Reshaping a nanobody against a PadR family regulator

The target is a bacterial DNA-binding transcriptional regulator of the PadR family. Its binding site spans a helical face, where alanines lie among charged side chains, and a neighboring set of strands carrying polar and charged residues.

The target sequence is: MREFLRGAVRLHILHHAAEQEIHGAWMTEELARHGYAISPGTLYPTLHRLEAEGLLTSEQRTVDGRVRRVYRATEAGRAALAEDRRALAELARELLPDLD

The binder is a nanobody, which starts as: EVQLLESGGGEVQPGGSLRLSCAASGSIDTIRAMSWYRQAPGKQREWVSTISYNGRAYYAESVKGRFTISRDNAKNTLYLQMSSLRAEDTAVYYCARRNPKVQSFGLEGYYWGQGTLVTVKP

Modelled complex:
């Protein structure tokens, strides 16, 4: 269970970072909207690990007088997302055959 | 603080193979991902492959199944084994690593090597 939830958070982060620039506060709110209450002590290390893995890049940006670290998926991150989506779809086909 | 030196480029016929190497030195952070990019004449530099610190590899669709990225952490060396080479693979190949001191999404956010030329004869 713990490992599945970790994979779901990773997949969710990559999904949004591939479509838009994201920051930690926004991601916390987005995950909570989907029922994933994530602490900053879990979220920020996950973002840092994804960046170290080469799947995200970040940039500091000043928005309305506040400095925010903004994240974006790399090409490797988009490739990882595609692999993860394919794996998820294959699992869903086997475990949840009525999801069409 | 990071220095990257590519080697192994050359001329090859279609269907041939080459192995590129990238020696890394300087202030080395071995837990960070390393990448290959390439730039054909008149084209933008494009991503080829990335390998993470745990050995997980990712590839552009155009090279998947033909190229294999690997790293030897003991030698601080990155490799790209290229096979089934095609004319469109002709490019200068660059080794790259994120520079954490440069806060940019663009290519200026990377340390780069000087490049090694791969020419696939028509």
């Amino acid at each position: 269970m713990r490992e599945f939830l970790r994979g779901a958070v990773r997949l969710h982060i990559l999904h949004h970072a591939a479509e838009q620039e994201i920051h930690g506060a926004w991601m916390t709110e987005e995950l909570a909207r989907h029922g994933y209450a994530i602490s900053p002590g879990t979220l920020y290390p996950t973002l840092h690990r994804l960046e170290a893995e080469g799947l995200l890049t970040s940039e500091q940006r000043t928005v309305d007088g506040r400095v925010r670290r903004v994240y974006r998926a790399t090409e490797a991150g988009r490739a990882a997302l595609a692999e993860d989506r394919r794996a998820l779809a294959e699992l869903a086909r086997e475990l949840l055959p009525d999801l069409d | 603080e990071v220095q990257l030196l590519e080697s192994g480029g050359g001329e090859v016929q279609p269907g041939g193979s080459l192995r590129l190497s990238c020696a890394a030195s300087g202030s080395i952070d071995t837990i960070r991902a390393m990448s290959w990019y390439r730039q054909a004449p008149g084209k933008q530099r494009e991503w080829v492959s990335t390998i993470s610190y745990n050995g997980r590899a990712y590839y552009a669709e155009s090279v998947k199944g033909r190229f294999t990225i690997s790293r030897d952490n003991a030698k601080n060396t990155l490799y790209l084994q290229m096979s089934s080479l095609r004319a469109e693979d002709t490019a200068v190949y660059y080794c790259a690593r994120r520079n954490p001191k440069v806060q940019s999404f663009g290519l200026e956010g990377y340390y780069w090597g000087q490049g090694t030329l791969v020419t696939v004869k028509p």

Each chain is numbered sequentially, without an antibody numbering scheme. Every statement about binding here rests on a prediction, with structures and outcomes alike computed rather than measured.

In the starting model, all three of the binder's variable loops, or CDRs, reach the target. CDR1 and CDR2 meet the helical face, helped by framework residue Trp47, while CDR3 lies against the strands. This design is the first baseline, and a variant takes over only when it ranks better.

What happens with S52Y in CDR2 and F105K in CDR3? Predicted binding is sharply reduced, and no reliable pose emerges. In the baseline, Ser52 rests against the target's Glu53, and Phe105 spreads over target residues including Glu21, Val70 and Arg72. Crowding at 52 or loss of the ring at 105 could be responsible.

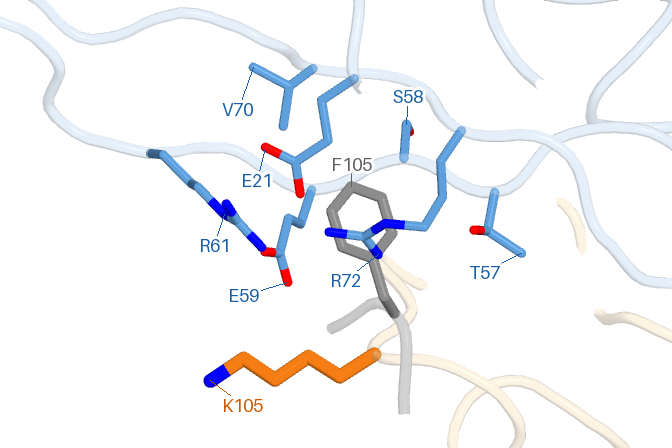
F105K near the target's Glu21, Glu59 and Arg72, with the old side chain gray, the new one orange and target residues blue. Throughout, dashed lines are the polar contacts of just the one model drawn; some don't hold up in repeat predictions, and the text doesn't count them.

How does A33K in CDR1 fare alongside F105L? The pair ranks far worse. The binder's Ala33 normally makes a backbone-to-backbone hydrogen bond with the target's Ala52, a close approach that may not suit a long lysine. The variant cannot be placed with confidence, however, and the leucine may share the blame.

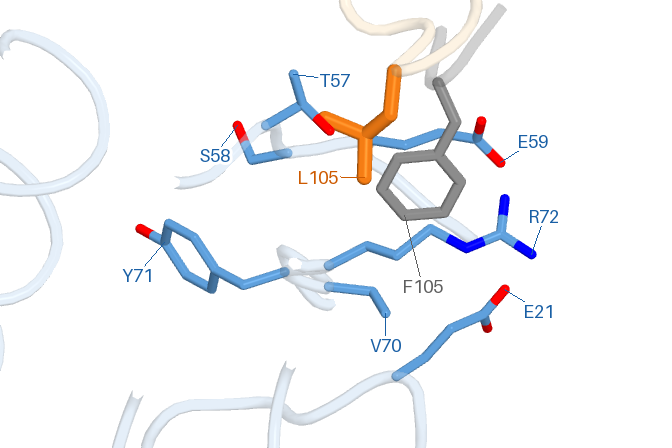
F105L laid onto the earlier pose, near the target's Glu59, Val70 and Arg72.

What about R32L in CDR1, together with S52T and F105I? Predicted binding is improved, and all three enter the baseline. Leu32 settles against the target's Ala52, which arginine only grazed, while Thr52 keeps the contact with the target's Glu53. Ile105 covers less of the target than phenylalanine but retains the backbone hydrogen bond to Glu59. Elsewhere, the binder's Arg98 trades contact with the target's Thr57 for a salt bridge to Glu51. Matching leucine to a nonpolar alanine plausibly helps, though no replacement is tested alone.

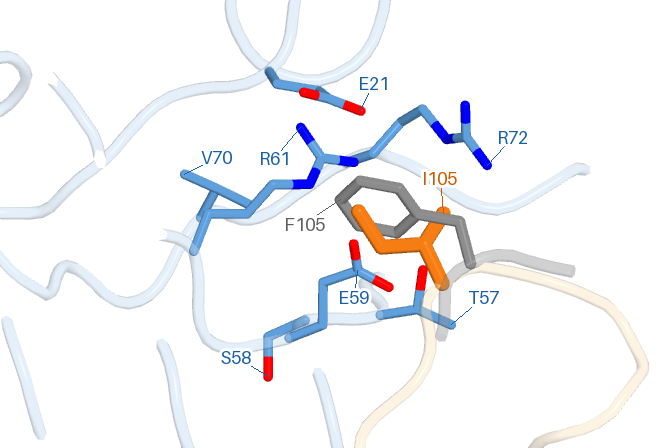
F105I beside the target's Thr57, Ser58, Glu59 and Arg72.

What follows from Y58T in CDR2, with S104D and Y110F in CDR3? This variant is expected to be a much weaker binder and has no dependable pose. The binder's Tyr58 had covered the target's Leu55, Ala79, Ala80 and Glu83, whereas Ser104 and Tyr110 made only glancing contacts. Losing that cover is one possible cause, as is bringing aspartate near the target's Glu59.

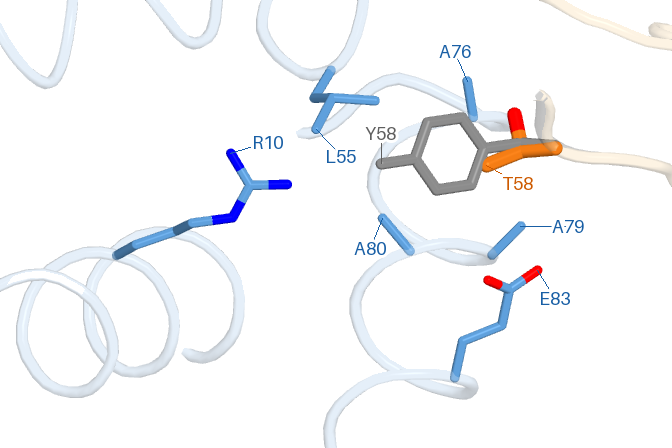
Y58T laid onto the earlier pose, facing the target's Leu55, Ala79, Ala80 and Glu83.

How do A33L and S104W affect the complex? They are predicted to destabilize it severely, leaving the pose unresolved. Both enlarge small binder residues, Ala33 against the target's Ala52 and Glu53, and Ser104 beside its Thr57 to Glu59 strand. Either spot may lack room.

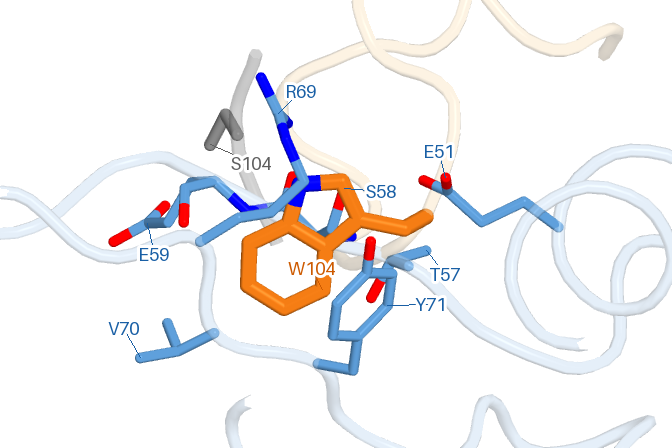
S104W laid onto the earlier pose, near the target's Thr57, Ser58 and Glu59.

Where do two glutamines, Y58Q and Y110Q, leave the design? It ranks far worse, with no convincing placement on the target. The binder gives up one ring on the largely nonpolar patch around the target's Ala80 and another that skims Thr74. A flexible polar amide may be a poor substitute for either.

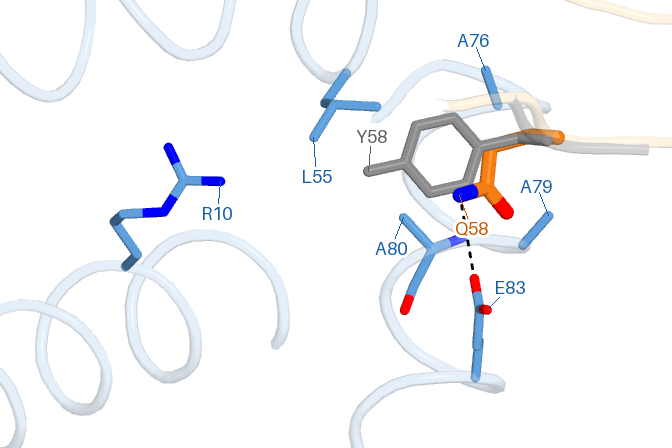
Y58Q near the target's Leu55, Ala79, Ala80 and Glu83.

What does Y110R do alone? Predicted binding is greatly reduced, and the pose becomes uncertain. The binder's Tyr110 only brushes the target's Thr74, so its contacts do not explain the loss. A position can evidently matter while hardly touching the target.

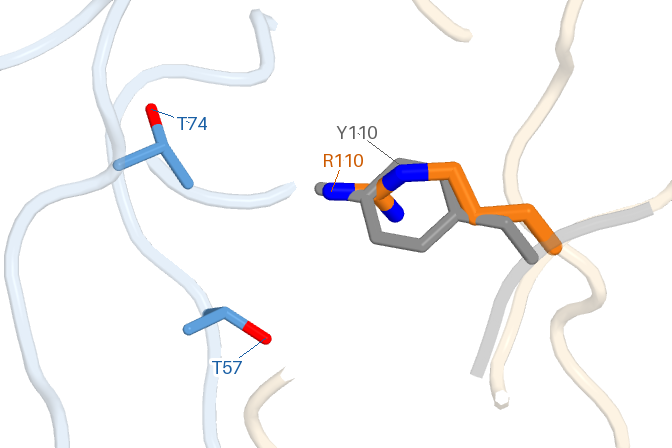
Y110R beside the target's Thr57 and Thr74.

And I31K, in CDR1? The variant is expected to be a stronger binder and becomes the baseline. Lysine, like isoleucine before it, scarcely reaches the target's Ala52, but the binder's Ser104 gains a backbone hydrogen bond to the target's Thr57. The benefit may be indirect, or reflect a positive charge suiting a glutamate-rich site.

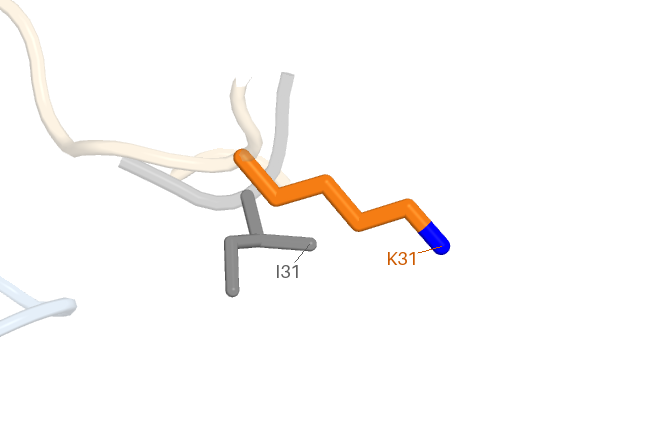
I31K, with no target residue close enough to be drawn.

What comes of Y58D on its own? It ranks far worse and yields no trustworthy pose. In this baseline, Tyr58 hydrogen bonds to the target's Arg10 and lies against Leu55, Ala80 and Glu83. Aspartate probably suffers from putting a negative charge on a nonpolar patch next to a glutamate.

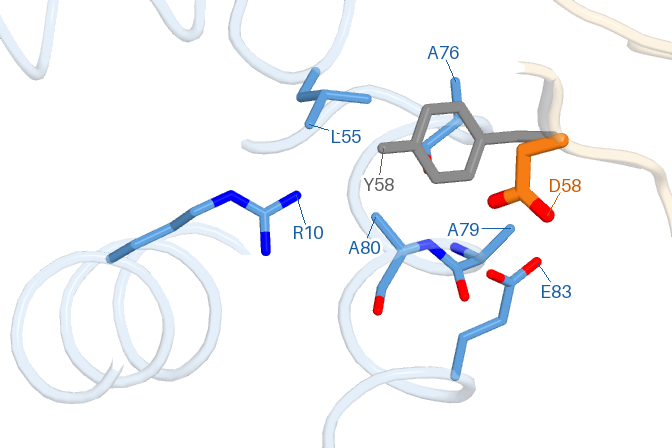
Y58D laid onto the earlier pose, near the target's Arg10, Leu55, Ala80 and Glu83.

How does Y58V compare with the baseline? Predicted binding is essentially unchanged, so tyrosine stays. Valine loses the hydrogen bond to the target's Arg10 but sits on Ala76, Ala79 and Ala80, while the binder's Arg56 gains contact with the target's Ala80 and a salt bridge to Asp84. The ring thus appears dispensable when nonpolar contact remains and a neighbor can compensate.

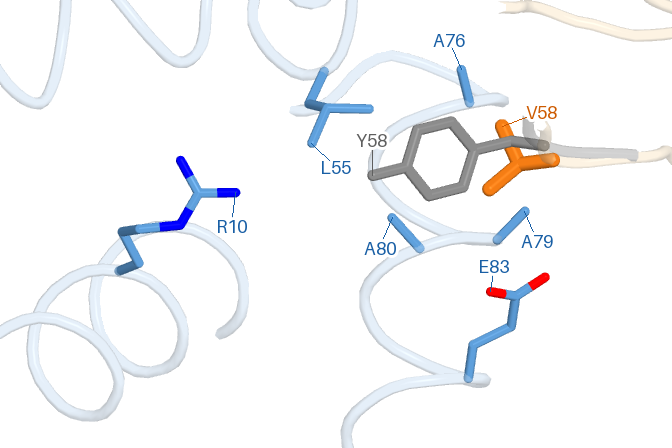
Y58V facing the target's Ala76, Ala79 and Ala80.

What if R56E in CDR2 is combined with R98N in CDR3? The pair is predicted to destabilize the complex greatly, and no clear pose is found. Arg56 had formed a salt bridge with the target's Glu83, and Arg98 had leaned on the target's Glu51. Removing two positive charges and adding a negative one likely clashes with these acidic surroundings.

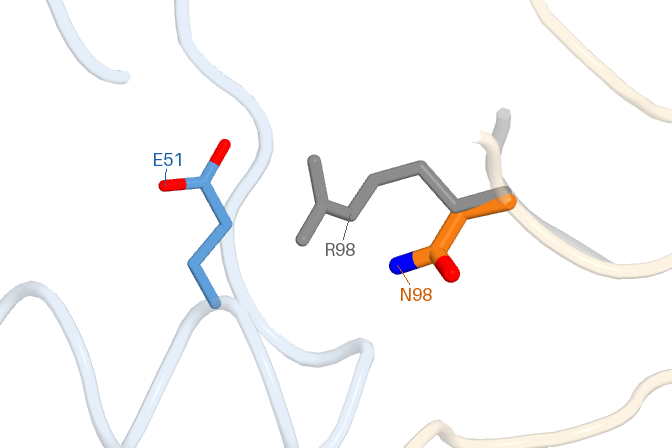
R98N laid onto the earlier pose, near the target's Glu51.

What is the effect of T30S in CDR1? The design ranks about the same, and the baseline stands. Neither threonine nor serine holds a lasting contact with the target, which fits the indifference to losing a methyl group.

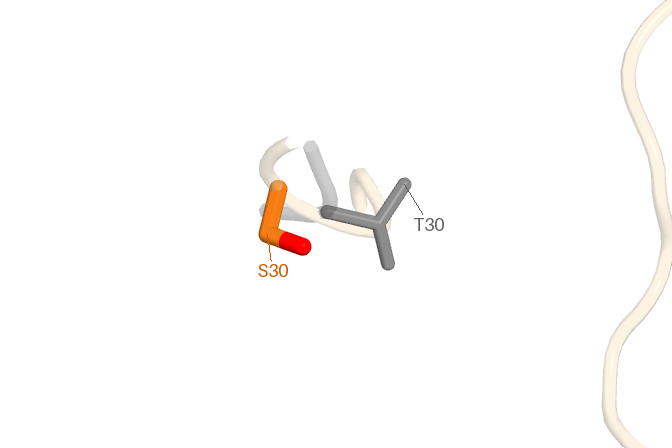
T30S, with no target residue near enough to show.

How does a trial of A33Y, R98Y and the CDR3 replacement Q103D turn out? Predicted binding is reduced. Tyr33 touches the target's Glu53 and Gly54 but loses the backbone bond to Ala52, and Tyr98 lets go of the target's Glu51. The binder's Leu32 packing and Ser104 hydrogen bond also disappear. These losses seem to outweigh a new salt bridge from Asp103 to the target's Arg69.

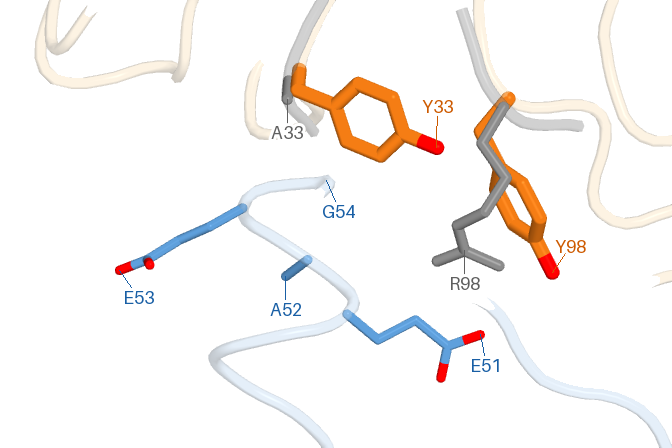
A33Y and R98Y with the target's Glu51, Ala52, Glu53 and Gly54.

What do L32S and the CDR2 replacements T52K and A57S produce? A much weaker binder is expected, and the pose shifts. Ser32 largely loses leucine's contact with the target's Ala52. Lys52 forms a salt bridge with the target's Glu53 but also approaches its positively charged Arg10, while the binder's position 57 stays peripheral. Repulsion and lost packing may cost more than the bridge returns.

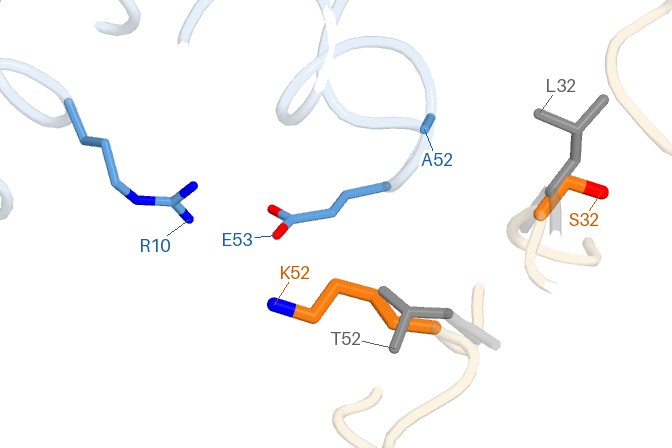
T52K and L32S with the target's Arg10, Ala52 and Glu53.

What happens when R98K accompanies Q103D? The pair is predicted to stabilize the complex, and both are carried forward. Where Gln103 offered a hydrogen bond to the target's Arg69, aspartate makes a salt bridge, and also contacts the target's Glu59 and hydrogen bonds to the backbone of Gln60. Lys98 leaves the target's Glu51 and only grazes Thr57, whose hydrogen bond passes from the backbone of the binder's Ser104 to that of Ile105. The contacts point to Asp103 as the likelier contributor, though the trial does not isolate it.

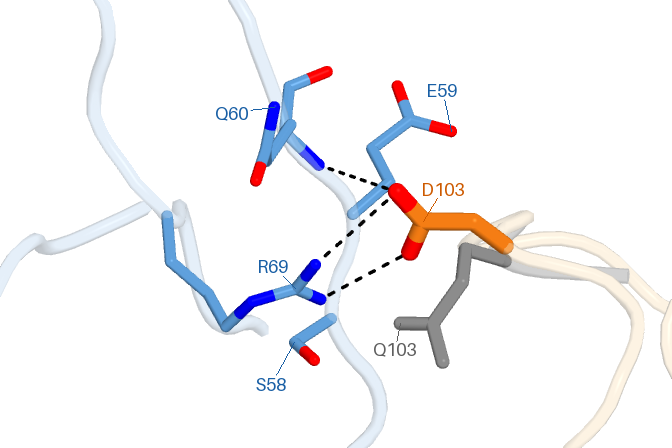
Q103D beside the target's Glu59, Gln60 and Arg69.

How do A33I, Y58I and D103R fare together? They rank far worse. Arg103 finds the target's Glu51, but now faces Arg69 with a like charge. Ile33 loses the backbone bond to the target's Ala52, as tyrosine did. Ile58 occupies the same target alanines as the tolerated valine, which suggests the other two replacements do more of the damage.

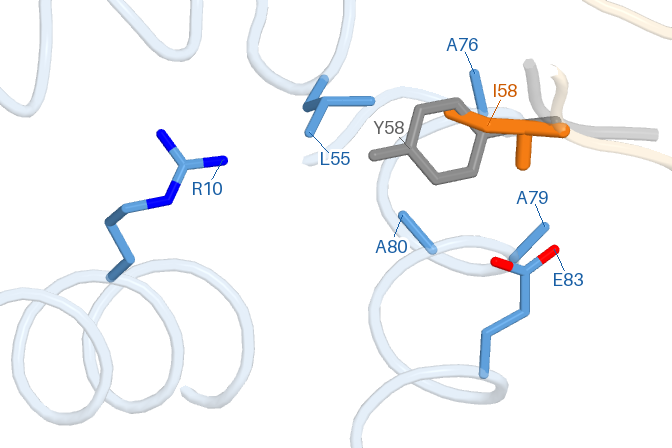
Y58I facing the target's Ala76, Ala79 and Ala80.

What about Y58E with D103L and G106D in CDR3? Predicted binding is heavily reduced, with no credible pose. Leucine cannot keep Asp103's salt bridge to the target's Arg69, and Glu58 would bring a negative charge near the target's Glu83. Replacing Gly106, which only skirts the target's Arg72, may also constrain the loop.

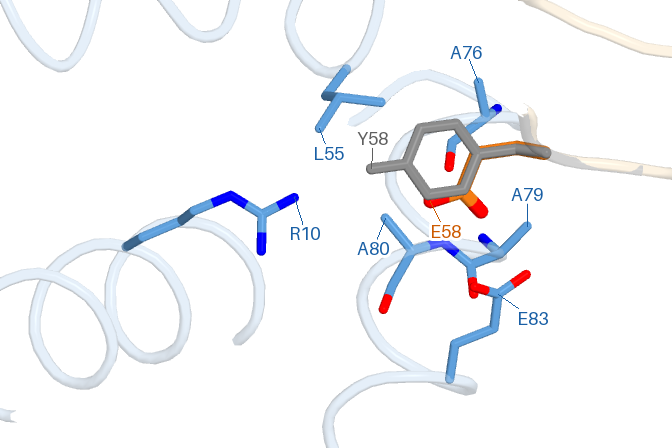
Y58E laid onto the earlier pose, near the target's Arg10, Leu55, Ala80 and Glu83.

Where does I105P leave the design? Predicted binding is about unchanged, and isoleucine stays. Proline, which has no backbone NH, lacks the hydrogen bonds to the target's Glu59 and Arg72, yet still lies against both and keeps the bond to Thr57. A compact nonpolar fit may matter more here than any one hydrogen bond.

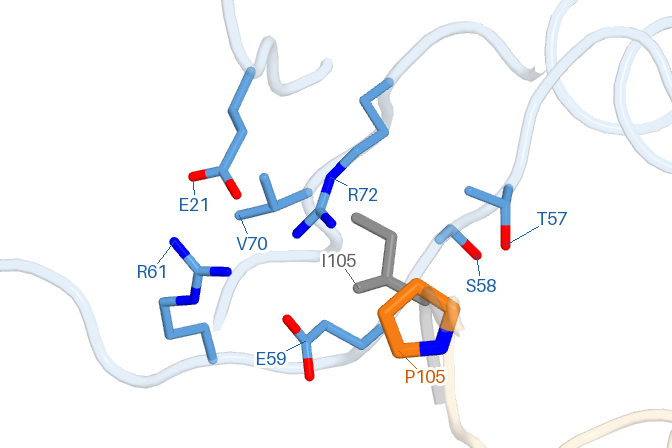
I105P beside the target's Thr57, Glu59 and Arg72.

The best design overall carries I31K, R32L, S52T, R98K, Q103D and F105I. It ranks far better than the start, and its interface is predicted with confidence.

Its sequence is: EVQLLESGGGEVQPGGSLRLSCAASGSIDTKLAMSWYRQAPGKQREWVSTITYNGRAYYAESVKGRFTISRDNAKNTLYLQMSSLRAEDTAVYYCARKNPKVDSIGLEGYYWGQGTLVTVKP

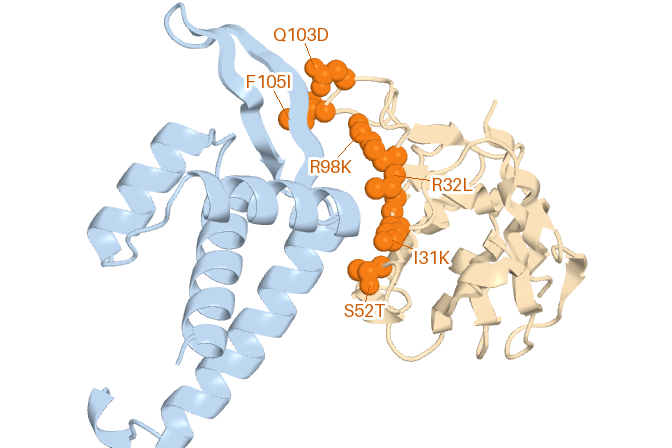
The whole final complex, with the target pale blue, the binder pale orange and side chains that differ from the start as orange spheres.

On this target's helical face, the predictions favor nonpolar cover and a close backbone approach. The binder's Trp47, Thr50 and Tyr58 cover the patch around the target's Ala76, Ala79 and Ala80, with valine tolerated at 58. The binder's Leu32, Ala33 and Thr52 fit against the target's Ala52 and Glu53, and framework Lys64 pairs with the target's Glu83. Along the strands, the favored binder has aspartate at 103 opposite the target's Arg69 and a compact nonpolar residue at 105 whose backbone can hydrogen bond to the target. Lysine is preferred at binder position 31, despite little direct contact.

The predictions argue most directly against aspartate at binder position 58 and arginine at 110. Less certainly, because these changes came with others, they discourage large side chains at 33, 52 and 104, a negative charge at 56, and a positive charge at 103 or 105.